Mutations in an antibody Fv modelled against a bacterial MbtH-like protein

A loop tryptophan, touched by both chains of the starting antibody Fv, marked the site on the target, a bacterial MbtH-like domain-containing protein. All structures and binding effects described here were predicted by computation, and none was measured.

Target: MDENTRYQVLRNDEDQYSLWPADVDVPAGWQAVGKEGTEAECSAYVDEVWTDMRPRSLRERMENAEA

Starting Fv: VH: QVQLQQSGAELARPGASVKLSCKASGYDISVGLIQWLKQRPGQGLEWIGAIRLSSGKEKFTQKFKDKATLTADKSSTTAYMQLSSLASEDSAVYYCARHSYSPNSIDYWGQGTTLTVSS VL: QAVVTQESALTTSPGETVTLTCRSSTGAVASSIFANWVQEKPDHLFTGLIGGFFIRIPGVPARFSGSLIGDKAALIITGAQTEDEAIYFCALELSNHSVFGGGTKLTVL

Structure prediction before any mutation:
């Protein structure tokens, strides 16, 4: 709730996203995407880019089954 | 503090429609989305769909794609779910809950709305 | 279709450590599958406890923690309190949506 807290957006190899404090080391398995800002700004970014929250590997398996 | 306030109990006849509401307060609505869940007596929770209040974008399971319509009023920070062509199996308690991106959690829940469909 | 299985009931005592588990019918619960734990108290009072990657939701007591144990997600209550008597749901991201377990009724005697 504190808008002074800075966040960064992380993405993993499954195309999943999370908000992470900008001054805390990025955990293993995650990569910064280059978006930083307030919680609201980072959440708005994730809202735009992450529309299917399933792990990528599950999405691909389901898409292959439909083909 | 984050609150999700749901509309009151509904009594409906088969074939009718009802519109349930979920008013969000105490947070920036760009933080995640509102999910809707169904709980019938003696059954677990069943995920219906979700909507991003800030954009109005929605998604459903295949089961509910033709049963439920989700809308949002950004100015009143309220999510709506309309259930159509009501039948006895639609009798349930319906919840809204927030899905937050930090830490990608289902964190705050509404109090539930009981729908009774009776002939 | 994916099924999430939890113990139907567990009994513990104040001060004990109790572990609730959450199994997926689709296989082992991997770290890439987000697990959420939610508490239900009487009169439909639902509260989120643990979010993705075993993160305690703000305001949740430190005695609650999430982990992977073998091929299952787990909720661990270290030093259970009488107020922890509740139903605990697990939700796993196994579909394009959350899939909930049937809930575990925890009794604290």
């Amino acid at each position: 709730m504190d808008e002074n807290t800075r966040y960064q957006v992380l993405r993993n190899d499954e195309d999943q996203y999370s908000l992470w404090p900008a001054d805390v080391d990025v955990p293993a398995g995650w990569q910064a995407v280059g978006k930083e800002g307030t919680e609201a700004e980072c959440s708005a970014y994730v809202d735009e880019v992450w529309t299917d929250m399933r792990p990528r590997s599950l999405r691909e398996r389901m898409e292959n089954a439909e083909a | 503090q984050v609150q999700l306030q749901q509309s009151g109990a509904e009594l409906a006849r088969p074939g009718a429609s009802v519109k349930l509401s979920c008013k969000a307060s105490g947070y920036d609505i760009s933080v995640g989305l509102i999910q809707w869940l169904k709980q019938r007596p003696g059954q677990g929770l069943e995920w219906i769909g979700a909507i991003r209040l800030s954009s109005g974008k929605e998604k459903f399971t295949q089961k509910f794609k033709d049963k439920a319509t989700l809308t949002a009023d950004k100015s009143s920070t309220t999510a709506y779910m309309q259930l159509s062509s009501l039948a006895s199996e639609d009798s349930a308690v319906y919840y809204c809950a927030r899905h937050s991106y930090s830490p990608n959690s289902i964190d705050y829940w509404g109090q539930g709305t009981t729908l009774t469909v009776s002939s | 279709q994916a099924v999430v299985t939890q113990e139907s009931a567990l009994t513990t005592s104040p001060g004990e450590t109790v572990t609730l588990t959450c199994r997926s019918s689709t296989g082992a619960v991997a770290s890439s599958i987000f697990a959420n734990w939610v508490q239900e108290k009487p009169d439909h009072l639902f509260t989120g406890l643990i979010g993705g990657f075993f993160i305690r939701i703000p305001g949740v007591p430190a005695r609650f923690s999430g982990s992977l144990i073998g091929d299952k997600a787990a909720l661990i209550i270290t030093g259970a309190q009488t107020e922890d008597e509740a139903i605990y749901f697990c939700a796993l991201e196994l579909s394009n949506h959350s899939v909930f377990g049937g809930g575990t009724k925890l009794t604290v005697l």

Heavy- and light-chain residues carry the prefixes H: and L:, and target residues have none. Numbering is sequential along each chain, not by an antibody scheme. Each round mutated the best design so far, called the reference, and was compared with it.

Round 1. H:G26N+L:F53Y altered a CDR-H1 glycine that grazed M1 and a CDR-L2 phenylalanine that lay against W30. The pair was predicted to be harmful, and the starting design remained the reference. The variant could not be placed reliably on the target, so no contacts explained the result.

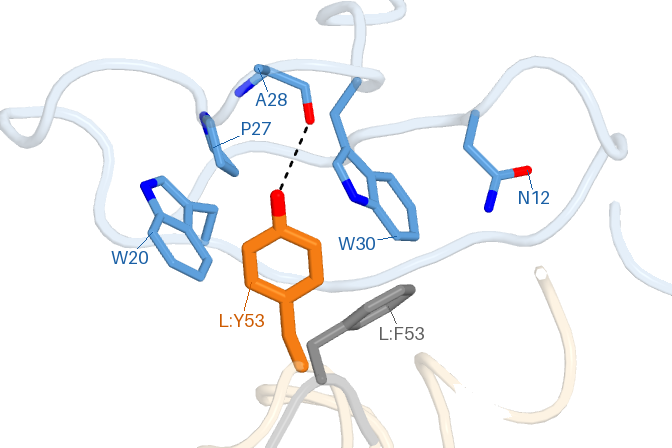
L:F53Y is shown with the old side chain in gray, the new one in orange and target residues, including W20 and W30, in blue. Each close-up shows one of several predicted models, with close polar atoms joined by dashes; the discussion ignores those that don't recur across predictions.

Round 2. H:S102L+H:P103Y changed neighbours in CDR-H3, a serine touching L19 and a proline with no lasting contact. The modelled interface improved greatly, and the variant became the reference. H:L102 reached Y7 as well as L19, while H:Y103 rested on W20 and hydrogen-bonded to S18 through its backbone. The larger side chains probably buried more of the nonpolar surface on the target's strands, although their separate shares were unknown.

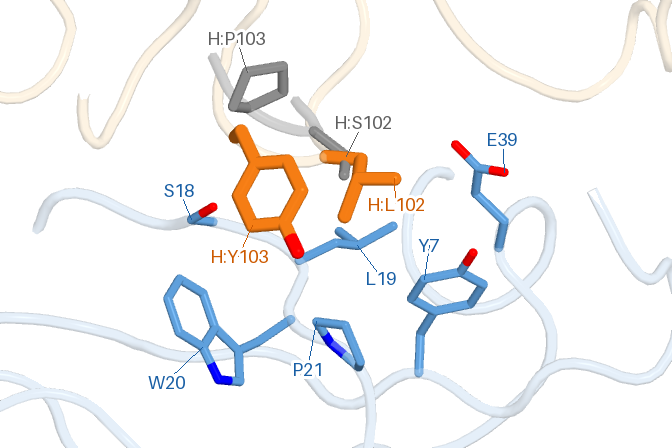
H:S102L+H:P103Y is shown with target residues Y7, S18, L19 and W20.

Round 3. H:Y101R+H:Y103S replaced two CDR-H3 tyrosines. H:Y101 had touched S43, V46, D47 and W50 and hydrogen-bonded to S18, L19 and D47, while H:Y103 had engaged S18 and W20. The variant came out far behind in the prediction. H:R101 kept S43 and V46 and formed a salt bridge with D47, but lost W50 and the backbone bonds; H:S103 made no steady contact. A new charge pair apparently could not make up for the missing rings.

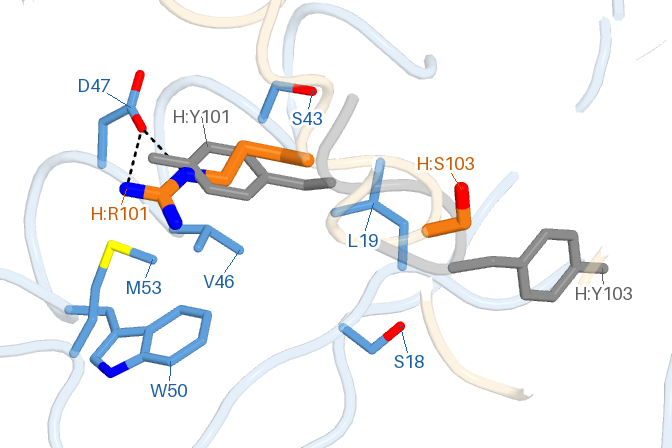
H:Y101R+H:Y103S is shown with target residues S18, L19, V46, D47 and W50.

Round 4. H:R52F+H:N104L exchanged the CDR-H2 arginine salt-bridged to D47 and a CDR-H3 asparagine that skimmed Y17, S18 and W50. The modelled interface deteriorated. H:F52 lay along S43, A44 and D47, and H:L104 met S18 and W50, while H:Y101 lost its contact with W50. Setting a nonpolar ring against the D47 carboxylate in place of a positive charge was a plausible cost.

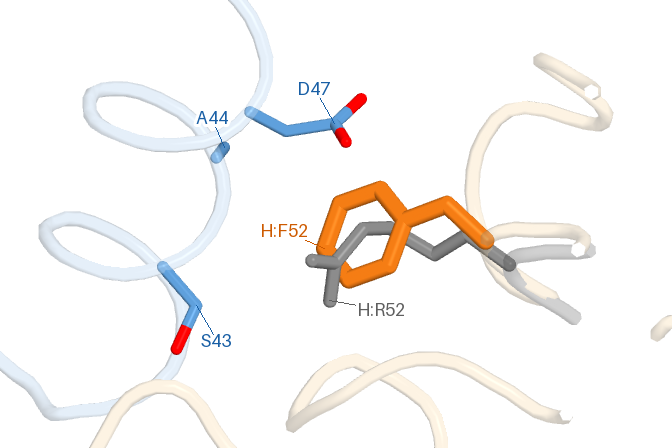
H:R52F is shown with target residues S43, A44 and D47.

Round 5. H:V31I+H:Y103F enlarged a CDR-H1 valine touching E39 and A40 and removed the hydroxyl from the tyrosine on W20. Together they were predicted to be harmful. H:I31 kept only E39, and H:F103 stayed on W20 without the backbone bond to S18. Since that bond did not involve the hydroxyl, its loss suggested a small displacement of the loop.

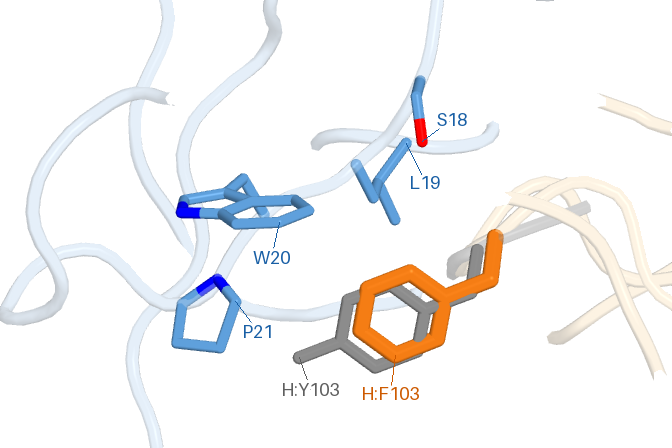
H:Y103F is shown with target residues S18, L19, W20 and P21.

Round 6. H:L33W+L:F53M replaced a CDR-H1 leucine that scarcely reached D47 and the CDR-L2 phenylalanine, which by then lay against S18, W20 and W30. This variant came out ahead in the prediction and became the reference. The pose shifted: H:W33 and H:K59 met M53, H:Y103 paired its backbone with that of L19, and H:N104 hydrogen-bonded to S18. L:M53 had no stable contact, and some others lapsed, including that of L:F34 with Q16. Covering the target's methionine with an indole and fitting CDR-H3 more closely to the strand may have outweighed these losses, but neither mutation was tested alone.

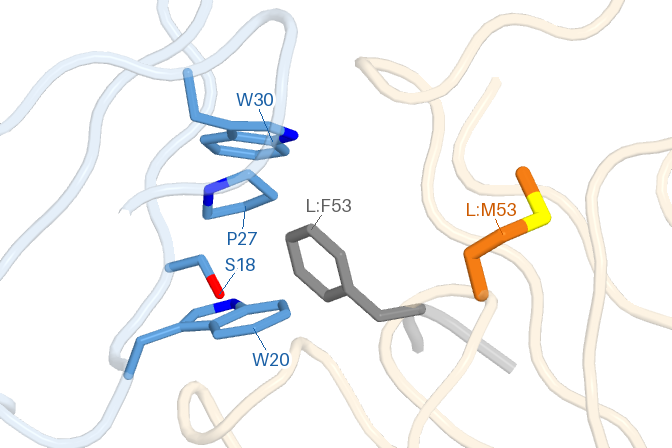
L:F53M is shown with target residues S18, W20, P27 and W30.

Round 7. L:S32L+L:S95N changed a CDR-L1 serine that touched G29 and bonded to N12 through its backbone, and a CDR-L3 serine that brushed Q16, M53, P55 and L58. The modelled interface deteriorated sharply. L:L32 leaned on N12 and E14 without the hydrogen bond, and L:N95 remained peripheral. The bond from L:S31 to A28 disappeared, as did the contacts of H:W33 and H:K59 with M53. The leucine may have been too bulky to sit beside G29.

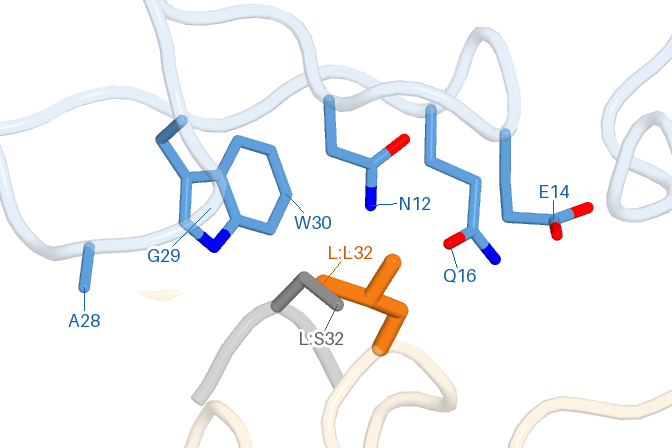
L:S32L is shown with target residues N12, E14, A28 and G29.

Round 8. H:R52N+L:S32M replaced the arginine paired with D47 and the serine adjoining N12 and G29. The combination was predicted to be very harmful. H:N52 offered D47 only a neutral hydrogen bond, and L:M32 found no steady partner. The heavy-chain contacts with M53 and the L:S31 bond to A28 were again lost. Both the missing charge and a dislodged CDR-L1 could have contributed.

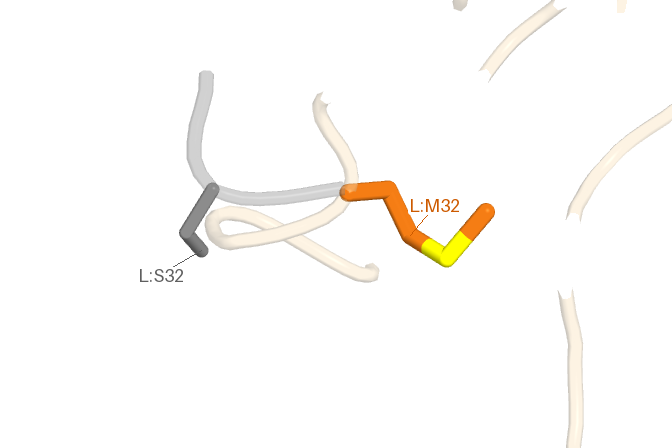
L:S32M is shown with the old binder laid onto the new pose and no target residue close enough to draw.

Round 9. H:R52H+H:Y101G altered two partners of D47, the latter also lying against S43, V46 and W50. In the prediction the variant came out far behind. H:H52 hardly reached D47, and H:G101 retained the backbone bonds to S18 and L19 but none of the side-chain contacts. Backbone pairing thus seemed insufficient when the ring and the salt bridge were removed together.

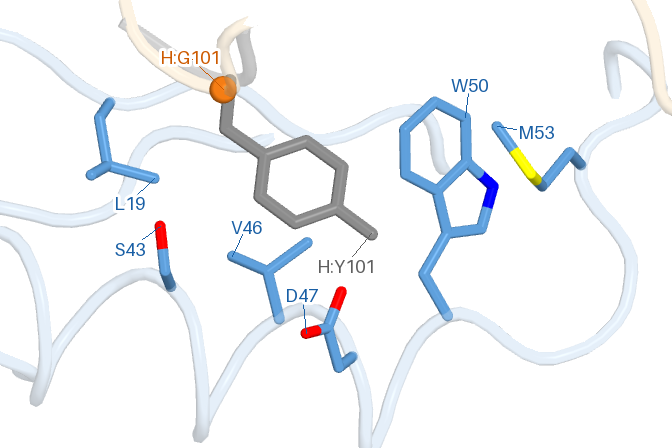
H:Y101G is shown with target residues L19, S43, V46, D47 and W50.

Round 10. L:S31E+L:L94Y changed a CDR-L1 serine hydrogen-bonded to A28 and W30 and a CDR-L3 leucine at the fringe of P55 and L58. The modelled interface deteriorated greatly. Neither new residue held a contact, L:S32 left G29, and H:W33 and H:K59 left M53. Glutamate is longer than serine and lacks its hydrogen-bond donor, so it probably suited the A28 backbone poorly.

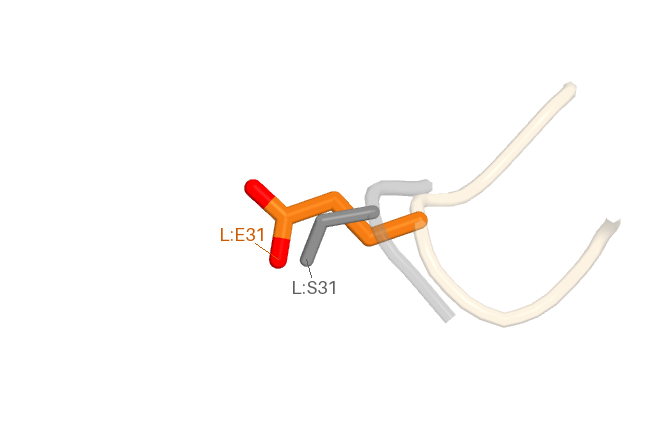
L:S31E is shown with the old binder laid onto the new pose, where no target residue lay near enough to draw.

Round 11. L:S32D+L:S95E put acids in place of the serine at N12 and G29 and the CDR-L3 serine loosely adjoining Q16, M53, P55 and L58. These mutations were predicted to be strongly harmful. L:D32 kept the backbone bond to N12 but sat against E14, and L:E95 had no lasting contact. L:S31 also lost its bond to W30. Repulsion between the aspartate and E14 was one likely cause.

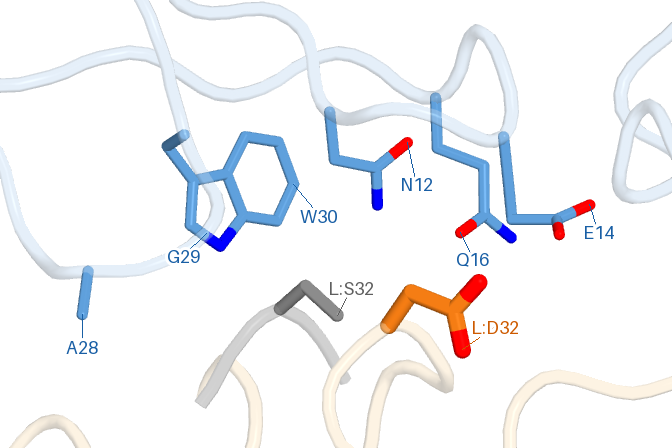
L:S32D is shown with target residues N12, E14, G29 and W30.

Round 12. H:Y103S+L:L94I replaced the tyrosine covering W20 and P21 and the leucine that grazed P55 and L58. The variant came out behind by a wide margin in the prediction. H:S103 made backbone bonds to S18 and L19 but no longer covered W20 or P21, and L:I94 made no steady contact. As the leucine had touched so little, loss of the aromatic ring was the likelier explanation.

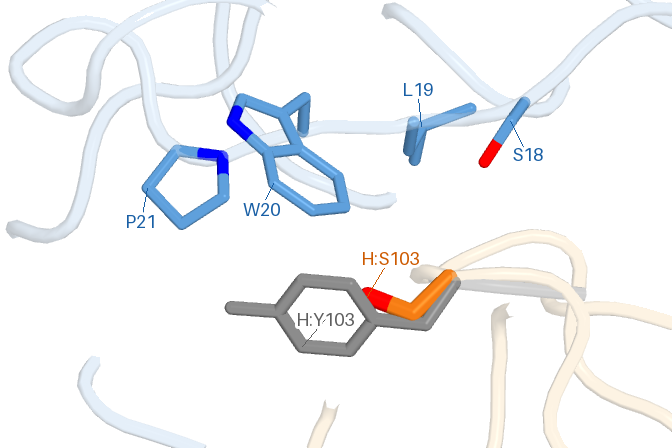
H:Y103S is shown with target residues S18, L19, W20 and P21.

Round 13. L:S32I+L:F34W enlarged two CDR-L1 residues, the serine at N12 and G29 and a phenylalanine nestled against S18, W20 and W30. The modelled interface deteriorated. L:I32 preserved the serine's contacts, whereas L:W34 kept W30 but traded S18 and W20 for Y17. L:E93 lost its backbone bond to Q16. The indole may have fitted less well than a phenyl ring beside the target's tryptophans.

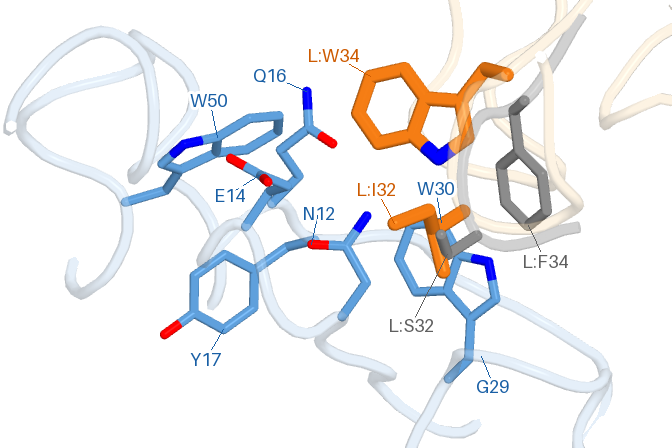
L:S32I+L:F34W is shown with target residues N12, Y17, G29 and W30.

Round 14. H:Y101R+H:N104K placed positive charges in CDR-H3, where the tyrosine had linked S18 and L19 with the D47 helix and the asparagine had hydrogen-bonded to Y17 and S18. The pair was predicted to be very harmful. No dependable pose emerged, so the contacts offered no explanation. Burying long, charged side chains in this largely uncharged patch may have been costly.

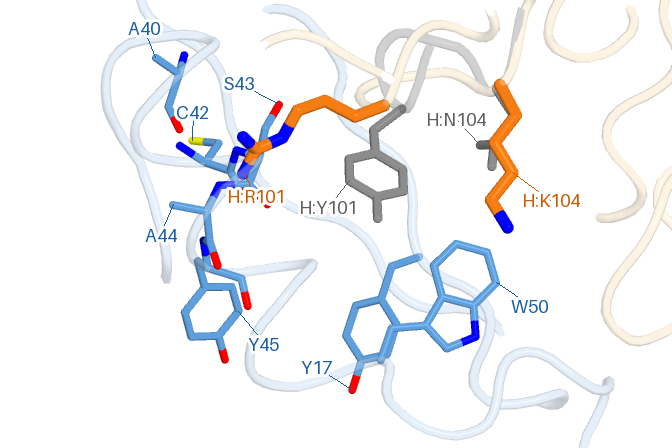
H:Y101R+H:N104K is shown laid onto the earlier design's pose, with target residues including Y17, S43 and W50.

Round 15. H:Y101L+L:N96L substituted leucines for the tyrosine at S43, V46, D47 and W50 and for a CDR-L3 asparagine touching M53 and R54. This design came out behind in the prediction. H:L101 kept the backbone bonds and touched L19 and V46, but gave up S43, D47 and W50. L:L96 settled on W50 and M53, and H:L102 lost L19. Leucine appeared to replace only part of the tyrosine, lacking both its reach and its hydroxyl.

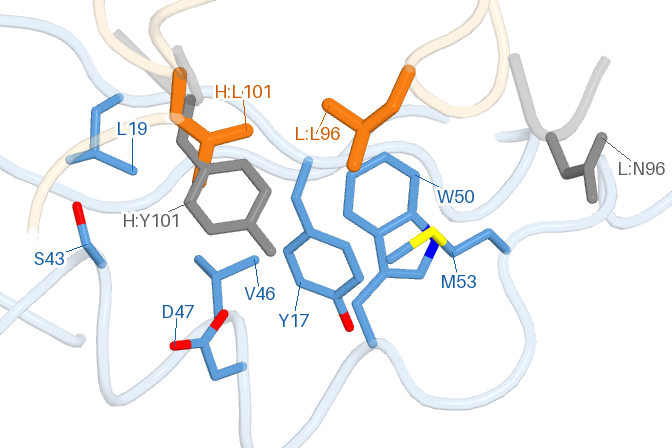
H:Y101L+L:N96L is shown with target residues L19, V46, D47, W50 and M53.

Round 16. H:L102S+H:Y103F restored the original serine where leucine had touched Y7 and L19, and trimmed the tyrosine over W20 and P21. The change was predicted to be harmful. H:S102 hydrogen-bonded to E39 instead, while H:F103 reproduced the tyrosine's contacts. This pointed to the lost nonpolar contacts of H:L102, although a role for the tyrosine hydroxyl could not be excluded.

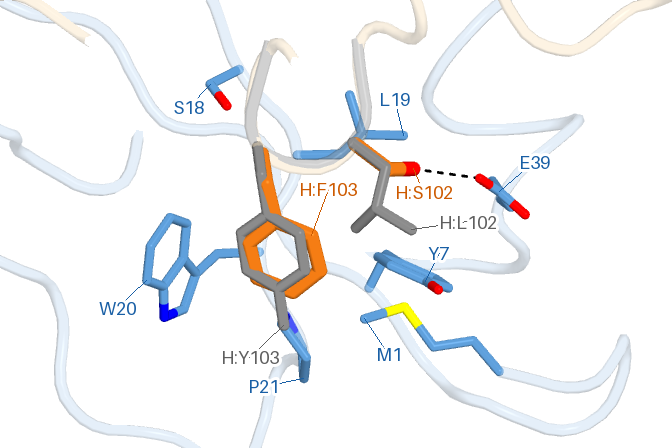
H:L102S+H:Y103F is shown with target residues Y7, L19, W20, P21 and E39.

Round 17. L:S31G+L:F34L shrank the serine bonded to A28 and W30 and the phenylalanine against S18, W20 and W30. The modelled interface deteriorated. L:G31 kept the backbone bond to W30 but lost A28, and L:L34 reached only W30. Each smaller residue seemed to do just part of its predecessor's job.

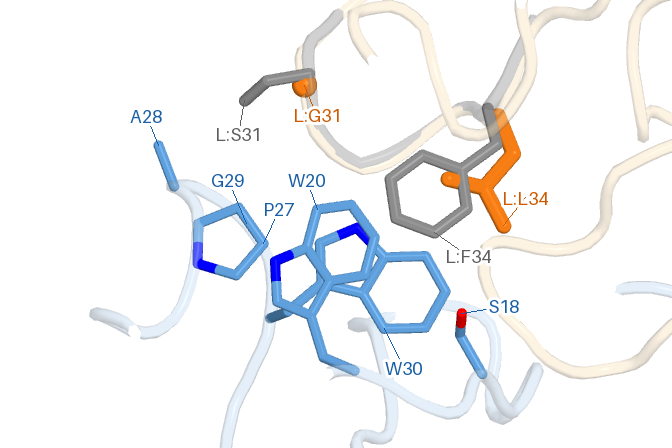
L:S31G+L:F34L is shown with target residues S18, W20, A28 and W30.

Round 18. H:K57R+L:S32D changed a CDR-H2 lysine in faint contact with W50 and T51 and the serine at N12 and G29. The variant came out far behind in the prediction. H:R57 lay against T51 and bonded to its backbone, but L:D32 lost N12 and only skimmed A28, G29 and W30. No contact with E14 appeared this time, suggesting that aspartate fitted poorly here even without direct repulsion.

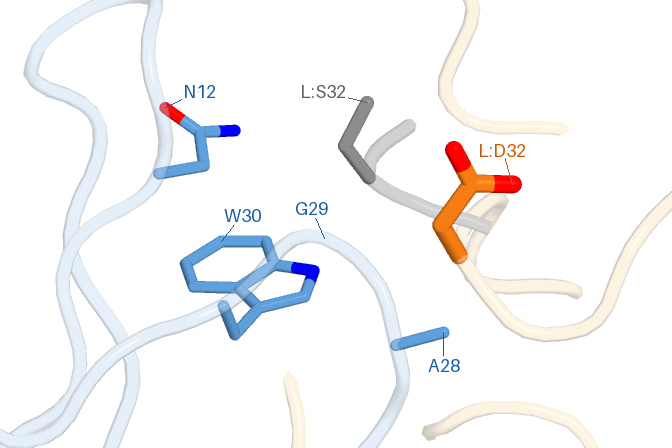
L:S32D is shown with target residues N12, A28, G29 and W30.

The best design overall was that of round 6, carrying H:L33W+H:S102L+H:P103Y+L:F53M. It came out far ahead of the starting Fv in the prediction, and its interface was modelled with confidence.

Final Fv: VH: QVQLQQSGAELARPGASVKLSCKASGYDISVGWIQWLKQRPGQGLEWIGAIRLSSGKEKFTQKFKDKATLTADKSSTTAYMQLSSLASEDSAVYYCARHSYLYNSIDYWGQGTTLTVSS VL: QAVVTQESALTTSPGETVTLTCRSSTGAVASSIFANWVQEKPDHLFTGLIGGMFIRIPGVPARFSGSLIGDKAALIITGAQTEDEAIYFCALELSNHSVFGGGTKLTVL

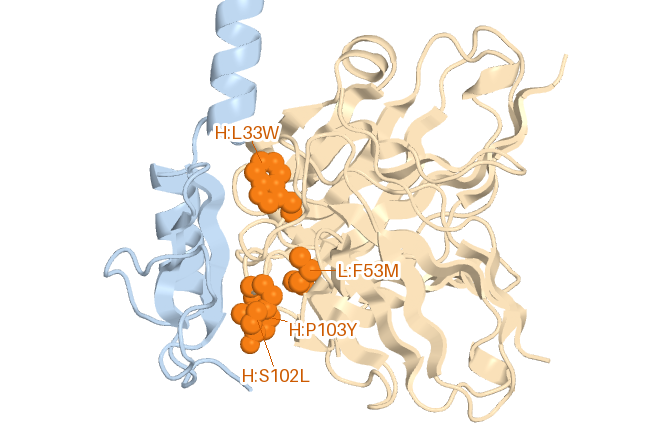
The whole final complex is shown with the target in pale blue, the binder in pale orange and side chains that differ from the start as orange spheres.

The predictions favored a CDR-H3 that paired its backbone with the target strand at S18 and L19 and covered the surrounding surface with large side chains. This meant tyrosine at H:101, spanning S43, V46, D47 and W50; a nonpolar residue such as leucine at H:102, against Y7 and L19; and a ring, preferably tyrosine, at H:103, over W20 and P21. Around this core they favored a neutral polar H:N104 at Y17 and S18, a positive H:R52 opposite D47, and H:W33 on M53. In the light chain, small serines at L:31 and L:32 suited N12 and the loop from A28 to W30, and phenylalanine at L:34 suited W20 and W30.

The predictions disfavored bulky or acidic residues at those serines, positive charges at H:101 and H:104, removal of the CDR-H3 rings, and loss of the H:R52 salt bridge. Because mutations were always made in pairs, these preferences for single positions remained inferences.